Editing a nanobody against a HotDog domain protein

The target was an acyl-CoA thioesterase-like N-terminal HotDog domain-containing protein from Alphaproteobacteria, or possibly one domain of it: MVPYARLLDLSFDQSQGEARLLMPFAERLVGAPGRLHGGAIAGLLEIAGVAAVVRAMPEDEKLPRLRPVTVTVDYLRAGQTIDTYAAAEVTRLGRRVINVVSRAWQADRARPIASAHLNFLVDWPEG

The starting binder was a 124-residue nanobody: EVQLLESGGGEVQPGGSLRLSCAASGFTSLYTLSSWYRQAPGKQREWVSYIKKGDGKDYAESVKGRFTISRDNAKNTLYLQMSSLRAEDTAVYYCAKVLIDFINGGDFDLEMVWGQGTLVTVKP

Backbone model:
């Protein structure tokens, strides 16, 4: 198992009152000269979606496994070799299925470099 | 590996105050929720309070107005300020954090990490 968050060096950033992920730039994230790897951006979007789900879930000692059953990524702009942020919003919160929209941006929150629609199946532990 | 260590428990008279601390060590950058739970002798563990990254706090009804959760991000420490303590507050208090774990096959596990607990005794 690869700890994906460590590979991308992700952390939470609370700037502007928004709970957002920060993916600091590093050379290992480059996919083509001057551009971030699309896989790194997709990973960031997906993890931002999971974080949004965790924030939306009710209090419980037992936590589920989240299975991404649909991940649709729209790459809107080439990612520059600078820090990248992502945030997500839960659009439907069900016990078994959760729908999420996630967006990634760099210098301008209003001009995302990518967005994703995510659907998670929620697999609750045997109770 | 994330490790949580509670401190600040002890004996106190009714009406007294205590401040619990929970120091986190290891790599904790992808947790979203920090909370306090407590377990009285012979009872099930119960939720006391949480604080979310970026926003709100909430409390169990039995402690509202008496307990305050806070954190110091620079010290990576969670606090529970307890005031107006009562005998029914006697318990082992645990801090907990929810982590996101990526697993093979693209699924995500959510993991609750627990401290070892600190005992609070409110004398009758």
């Amino acid at each position: 198992m690869v700890p994906y968050a460590r590979l991308l060096d992700l952390s939470f950033d609370q700037s502007q009152g928004e709970a957002r992920l920060l993916m600091p730039f590093a050379e290992r994230l480059v996919g083509a000269p001057g551009r971030l790897h699309g896989g790194a951006i997709a990973g960031l979007l997906e993890i931002a979606g999971v974080a949004a789900v965790v924030r939306a879930m009710p209090e419980d000692e037992k936590l589920p496994r989240l299975r991404p059953v649909t991940v649709t990524v729209d790459y809107l702009r080439a990612g520059q070799t600078i820090d990248t942020y992502a945030a997500a919003e839960v659009t439907r919160l069900g016990r078994r299925v959760i729908n999420v929209v996630s967006r990634a941006w760099q210098a301008d929150r209003a001009r995302p470099i990518a967005s994703a629609h995510l659907n998670f199946l929620v697999d609750w532990p045997e109770g | 590996e994330v490790q949580l260590l509670e401190s600040g428990g002890g004996e106190v008279q009714p009406g007294g105050s205590l401040r619990l601390s929970c120091a986190a060590s290891g790599f904790t950058s992808l947790y979203t929720l920090s909370s306090w739970y407590r377990q009285a002798p012979g009872k099930q563990r119960e939720w006391v309070s949480y604080i979310k990254k970026g926003d709100g706090k909430d409390y169990a009804e039995s402690v509202k107005g008496r307990f305050t959760i806070s954190r110091d991000n620079a010290k990576n420490t969670l606090y529970l300020q307890m005031s107006s303590l009562r005998a029914e507050d006697t318990a082992v208090y645990y801090c907990a954090k929810v982590l996101i774990d990526f697993i093979n096959g693209g699924d995500f596990d959510l993991e609750m990490v627990w401290g070892q607990g600190t005992l609070v005794t409110v004398k009758p």

The site on the target combined hydrophobic helix residues (Y4, I47, V50, A51, V54) with F12 on a loop, an acidic stretch from E59 to E61, and a segment from L63 to P68 that ran into a strand. Residues are numbered sequentially along each chain, with no antibody scheme. Every structure and binding effect here was computed, and none was measured. Each round edited the incumbent, the best design so far.

Round 1. I103->P + F108->A changed CDR3 of the starting design, which could not be placed reliably on the target, so the old contacts were unknown. The variant ranked worse. Its placement was also uncertain, leaving no contacts to explain the drop.

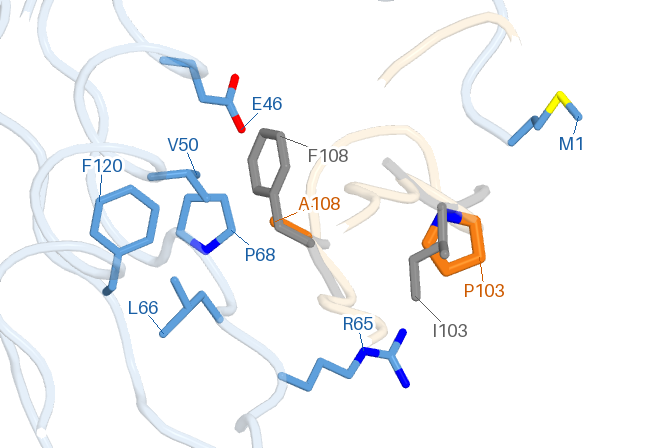
I103->P + F108->A near target E46, R65 and L66, with old side chains gray, new ones orange and target residues blue. These views use one predicted model apiece and draw its polar contacts as dashes; the text follows the consensus of the predictions, so the two can differ.

Round 2. T32->H replaced a CDR1 threonine with no known partners. It scored below the incumbent, and again no dependable structure showed why.

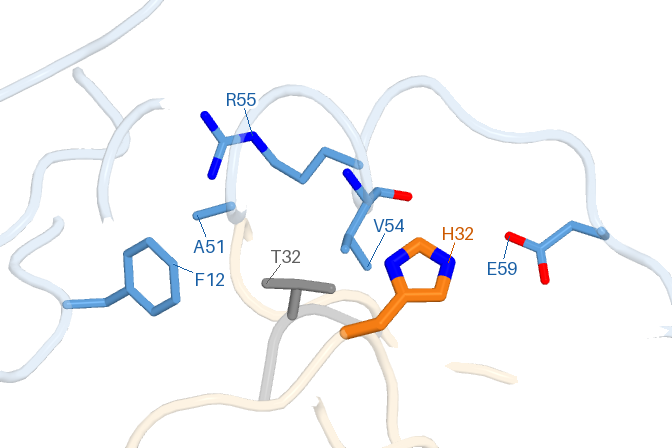
T32->H near target F12, A51 and V54.

Round 3. F108->W enlarged a CDR3 aromatic whose contacts were undefined. The edit was predicted to be neutral. The binding mode stayed unresolved, and the starting design remained the incumbent.

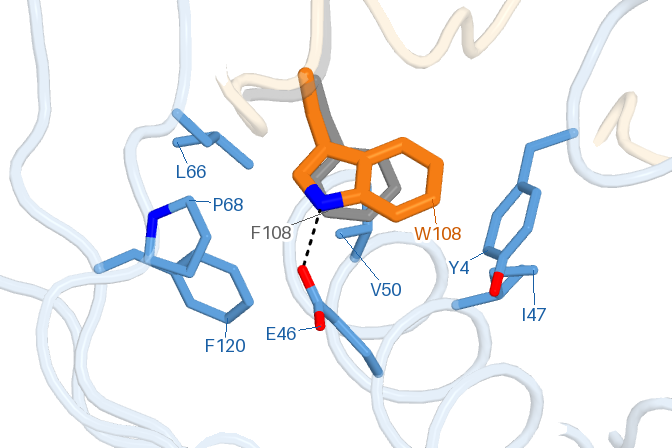
F108->W near target Y4, E46 and V50.

Round 4. K53->P + F108->W paired that tryptophan with a CDR2 proline; neither old residue had assignable contacts. The pair ranked far better and became the incumbent. The nanobody now had a defined position, with its P53 against target F12. Its W108 nestled among target Y4, E46, I47, V50 and P68, hydrogen-bonded to E46 and paired backbones with L66. Since tryptophan alone had been neutral, the proline made the difference, perhaps by stiffening CDR2. Whether it needed the tryptophan was untested.

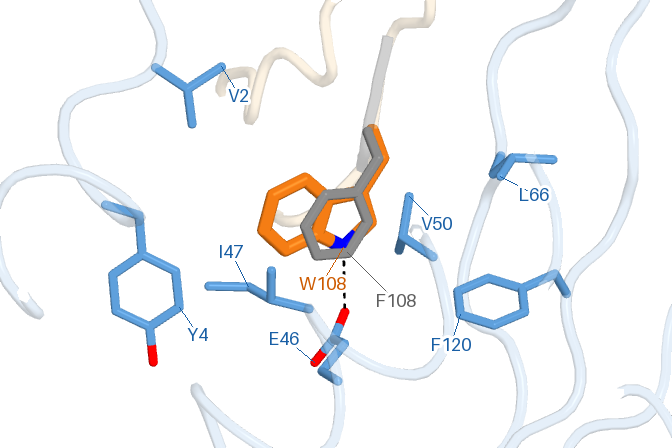
F108->W near target Y4, E46, I47 and L66.

Round 5. Y31->Q replaced a CDR1 tyrosine that only grazed target F12. The variant came out ahead in the prediction and was carried forward. Glutamine touched F12 just as lightly, but binder L30 gained contact with target S11, and binder N104 with target M1. Small loop adjustments may have mattered more than the glutamine's own contact.

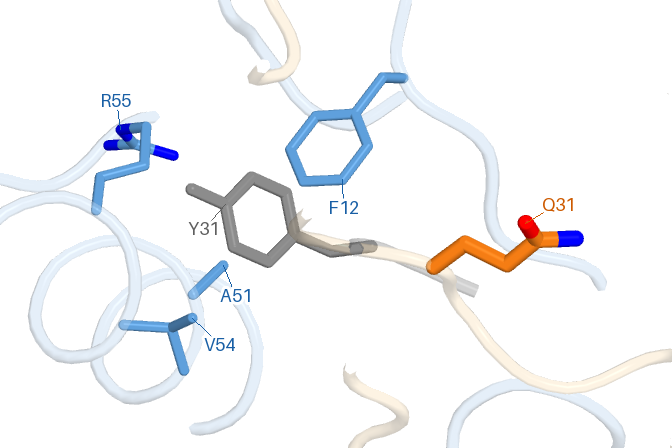
Y31->Q near target F12, A51 and V54.

Round 6. M112->R put a charge in CDR3 where methionine lay against target E61 and L63. It scored level with the incumbent and was not kept. Arginine retained both contacts, formed a salt bridge with target E59 and hydrogen-bonded to the backbone of D60 and E61, while binder N104 lost target M1. The cost of stripping water from charged groups may have offset the new bonds.

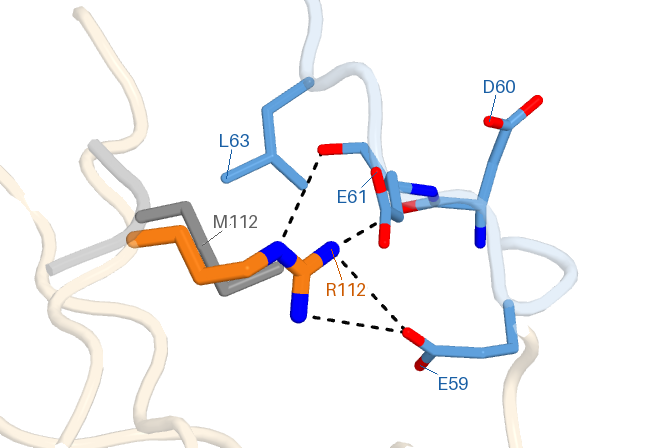
M112->R near target E59, D60, E61 and L63.

Round 7. Y50->K + N104->I + D109->Q altered CDR2 and CDR3. The tyrosine had rested on target E59 and the asparagine on M1, while the aspartate brushed P64 and R65. The ranking hardly moved, and the incumbent stayed. Target E59 gained a salt bridge from binder K50 and a hydrogen bond from binder W47. However, binder I104 found no steady partner, and binder K52 lost its bond to the backbone of target R55. Gains and losses plausibly cancelled.

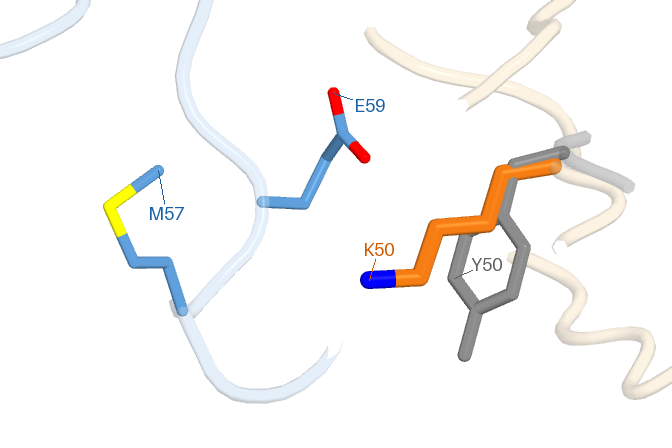
Y50->K near target M57 and E59.

Round 8. L30->Y enlarged a CDR1 leucine tucked against target S11, F12 and L21. The edit was predicted to be deleterious. Tyrosine kept F12 and L21 and traded S11 for L10, while binder I100 reached target V54. These contacts did not explain the loss, though the rigid ring may have fitted less comfortably.

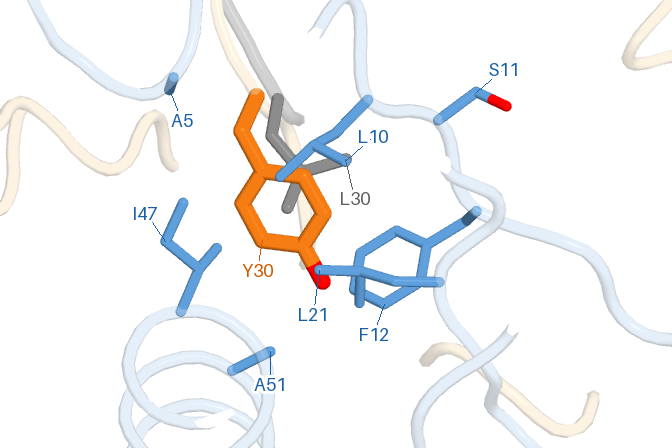
L30->Y near target L10, S11, F12 and L21.

Round 9. G54->M + D101->I + M112->D replaced a CDR2 glycine whose backbone bonded to target Q14, a CDR3 aspartate that skimmed P3, and the methionine on E61 and L63. The variant ranked far worse and could no longer be placed with confidence. The new aspartate may have been repelled by the target's acidic loop, or the new methionine may have crowded CDR2, but no single edit could be blamed.

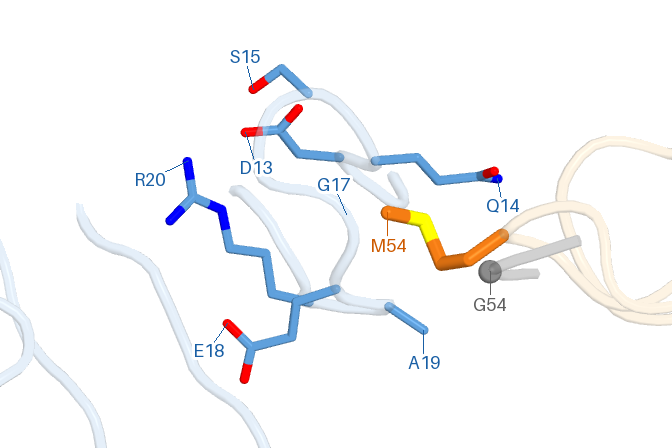
G54->M, laid onto the incumbent's pose, near target Q14, G17 and A19.

Round 10. T32->H + L33->T + M112->R revisited two edits and added another. In CDR1, T32 had contacted target F12, A51 and V54, and L33 had just reached V54; binder M112 still lay on target E61 and L63. This design was superior by the score and became the incumbent. Histidine kept the threonine's partners, added target R55 and hydrogen-bonded to the backbone of A51. Binder T33 remained peripheral, and R112 again engaged the target's acidic loop. Arginine alone had been neutral, so the CDR1 pair probably contributed, perhaps through histidine's fuller fit against the helix. In round 2, that histidine may have lacked a settled interface to fit into.

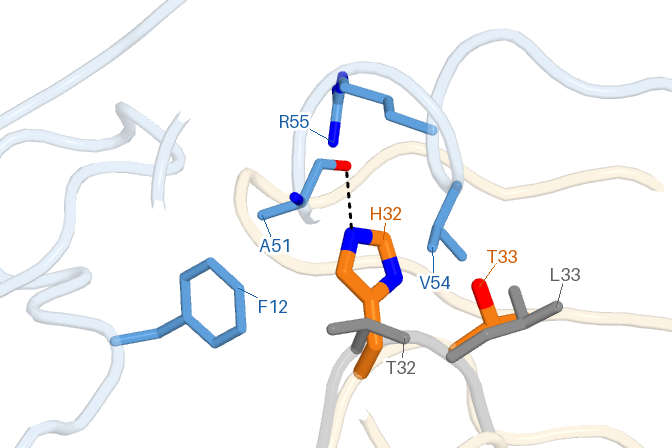
T32->H + L33->T near target F12, A51, V54 and R55.

Round 11. I103->Q + L110->I changed a CDR3 isoleucine lying on target R65 and a leucine covering V54, L63, P64 and L66. The pair came out about even and was set aside. Glutamine made no lasting contact and the new isoleucine lost target P64, but a salt bridge from binder D109 to target R65 may have compensated.

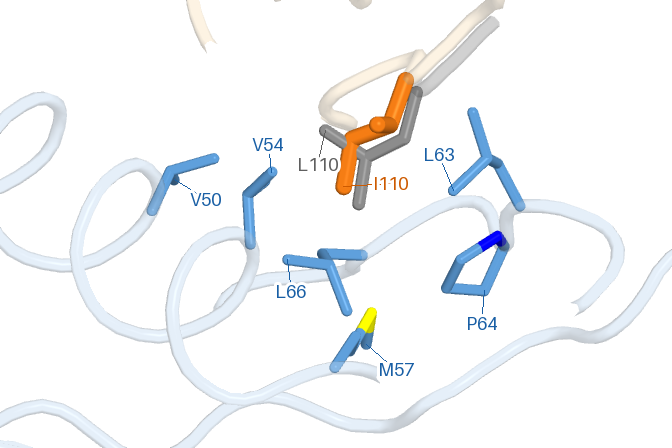
L110->I near target V54, L63, P64 and L66.

Round 12. L30->V + L110->Y shrank the leucine on target S11, F12 and L21 and enlarged the one on V54, L63, P64 and L66. The result was inferior by the score. Valine reached only target L10 and F12. Tyrosine kept the old partners and bonded to the backbone of target P64, but other CDR3 residues lost packing on target V54 and R65. Either a shorter reach in CDR1 or crowding in CDR3 could have been responsible.

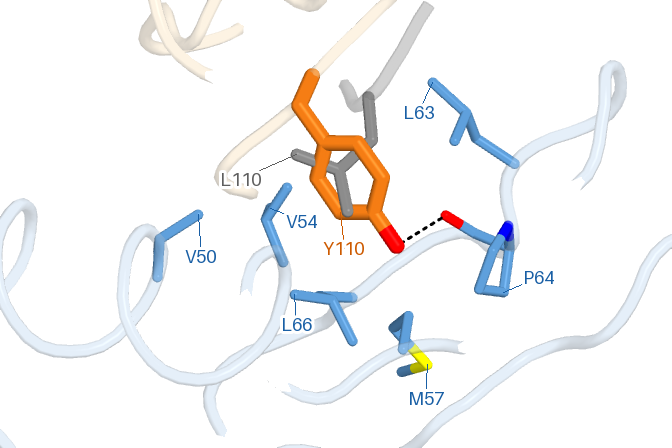
L110->Y near target V54, L63, P64 and L66.

Round 13. L30->K + I100->L + F102->L changed the same CDR1 leucine, a CDR3 isoleucine on target V50, A51 and V54, and a phenylalanine on target Y4. The variant came out behind in the prediction. Lysine engaged only target L10, binder L100 lost target V54, and binder L102 had no stable partner. Binder W108 also lost target Y4 and P68. Thinner hydrophobic packing was the likely cause, with each edit's share unknown.

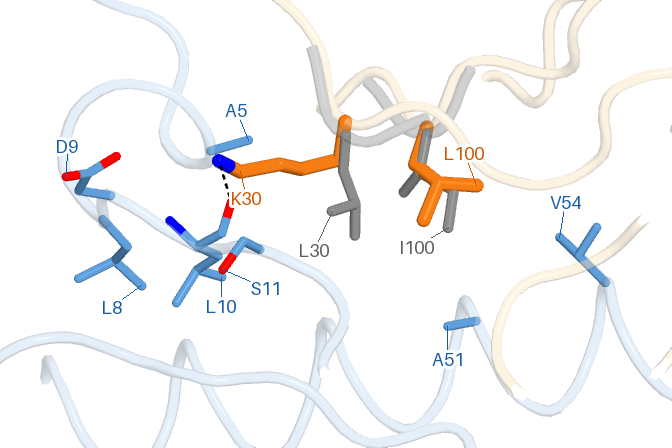
L30->K + I100->L near target L10, S11, A51 and V54.

Round 14. T28->S + Q31->Y + D55->F replaced a CDR1 threonine on target R6, the glutamine grazing F12, and a CDR2 aspartate without a regular partner. The set was predicted to be neutral and was not adopted. The new residues only brushed target R6, F12 and Q14, respectively, suggesting tolerant rim positions. Any cost of reversing round 5 was apparently masked or absent in this setting.

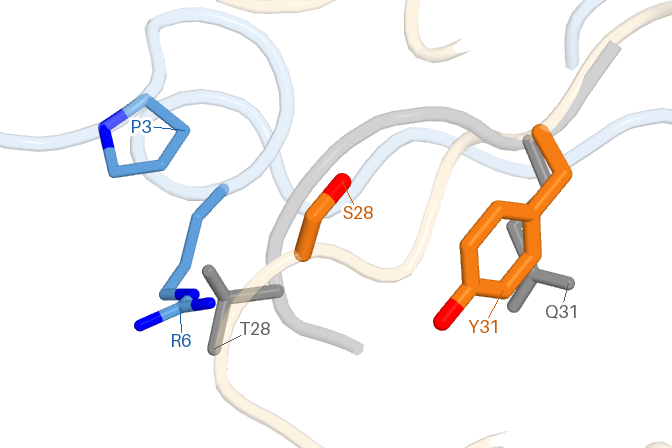
T28->S + Q31->Y with target P3 and R6.

Round 15. D107->S + W108->Y + L110->V reworked CDR3. The aspartate had touched target R65 and formed a salt bridge with R67, the tryptophan had filled the pocket by E46, and the leucine had covered V54, L63, P64 and L66. The variant ranked about the same, so the incumbent held. Serine lost the salt bridge and valine covered less surface, but tyrosine kept the bonds to target E46 and L66 and all the packing except Y4. New links from binder D109 to target R65, and between the backbones of binder V110 and target P64, may have made up the difference.

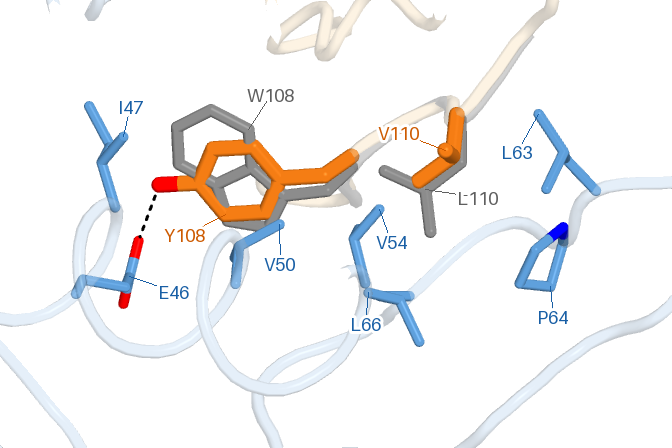
W108->Y + L110->V near target E46, V50, V54 and L66.

Round 16. L110->I alone changed the branching of the side chain on target V54, L63, P64 and L66. It scored on a par with the incumbent and was not retained. Isoleucine exchanged packing on P64 for a backbone hydrogen bond, while binder W108 lost target P68. This patch seemed to accept either aliphatic shape.

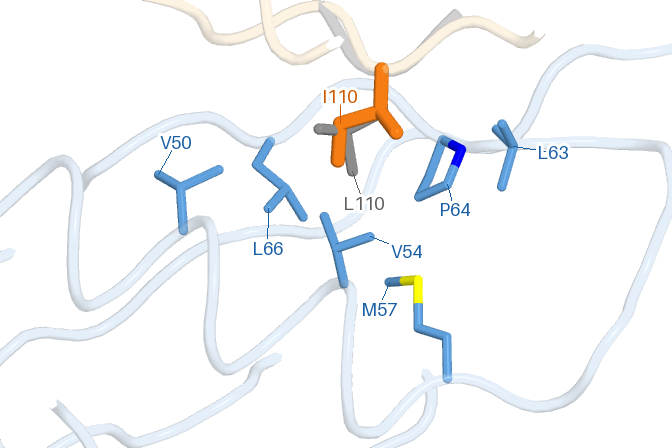
L110->I near target V54, L63, P64 and L66.

The best design came from round 10. It carried Y31->Q + T32->H + L33->T + K53->P + F108->W + M112->R, ranked far better than the start and had a confidently predicted interface.

Its sequence was: EVQLLESGGGEVQPGGSLRLSCAASGFTSLQHTSSWYRQAPGKQREWVSYIKPGDGKDYAESVKGRFTISRDNAKNTLYLQMSSLRAEDTAVYYCAKVLIDFINGGDWDLERVWGQGTLVTVKP

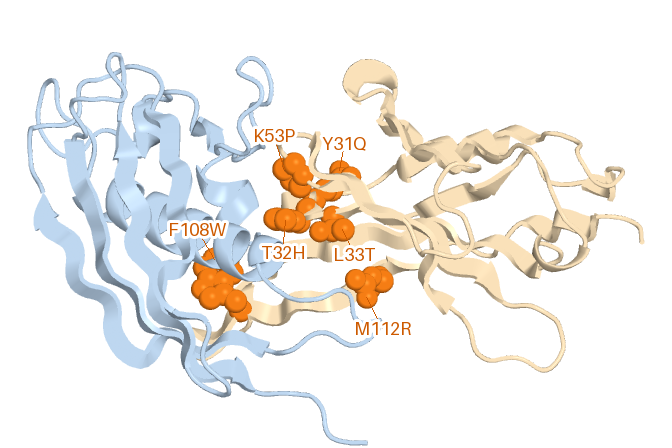
The final complex, with the target pale blue, the binder pale orange and side chains that differ from the start as orange spheres.

What did this target want from a binder? The predictions favored hydrophobic cover from CDR3: I100 on the target's helix, F102 on target Y4, and leucine or isoleucine at binder position 110. Position 108 suited an aromatic able to hydrogen-bond to target E46, either tryptophan or, alongside other edits, tyrosine. Around target F12, they favored binder L30, P53 and H32, the last only in combination. The target's acidic loop was met by binder Y37, R45, W47, Y50, R112 and W114, although extra salt bridges did not by themselves improve predicted binding.

The predictions argued against replacing binder L30, since every such variant fell behind. With less certainty, because the edits came in groups, they also disfavored bulk at binder positions 54 and 110, an acid at 112, and reduced packing at 100 and 102.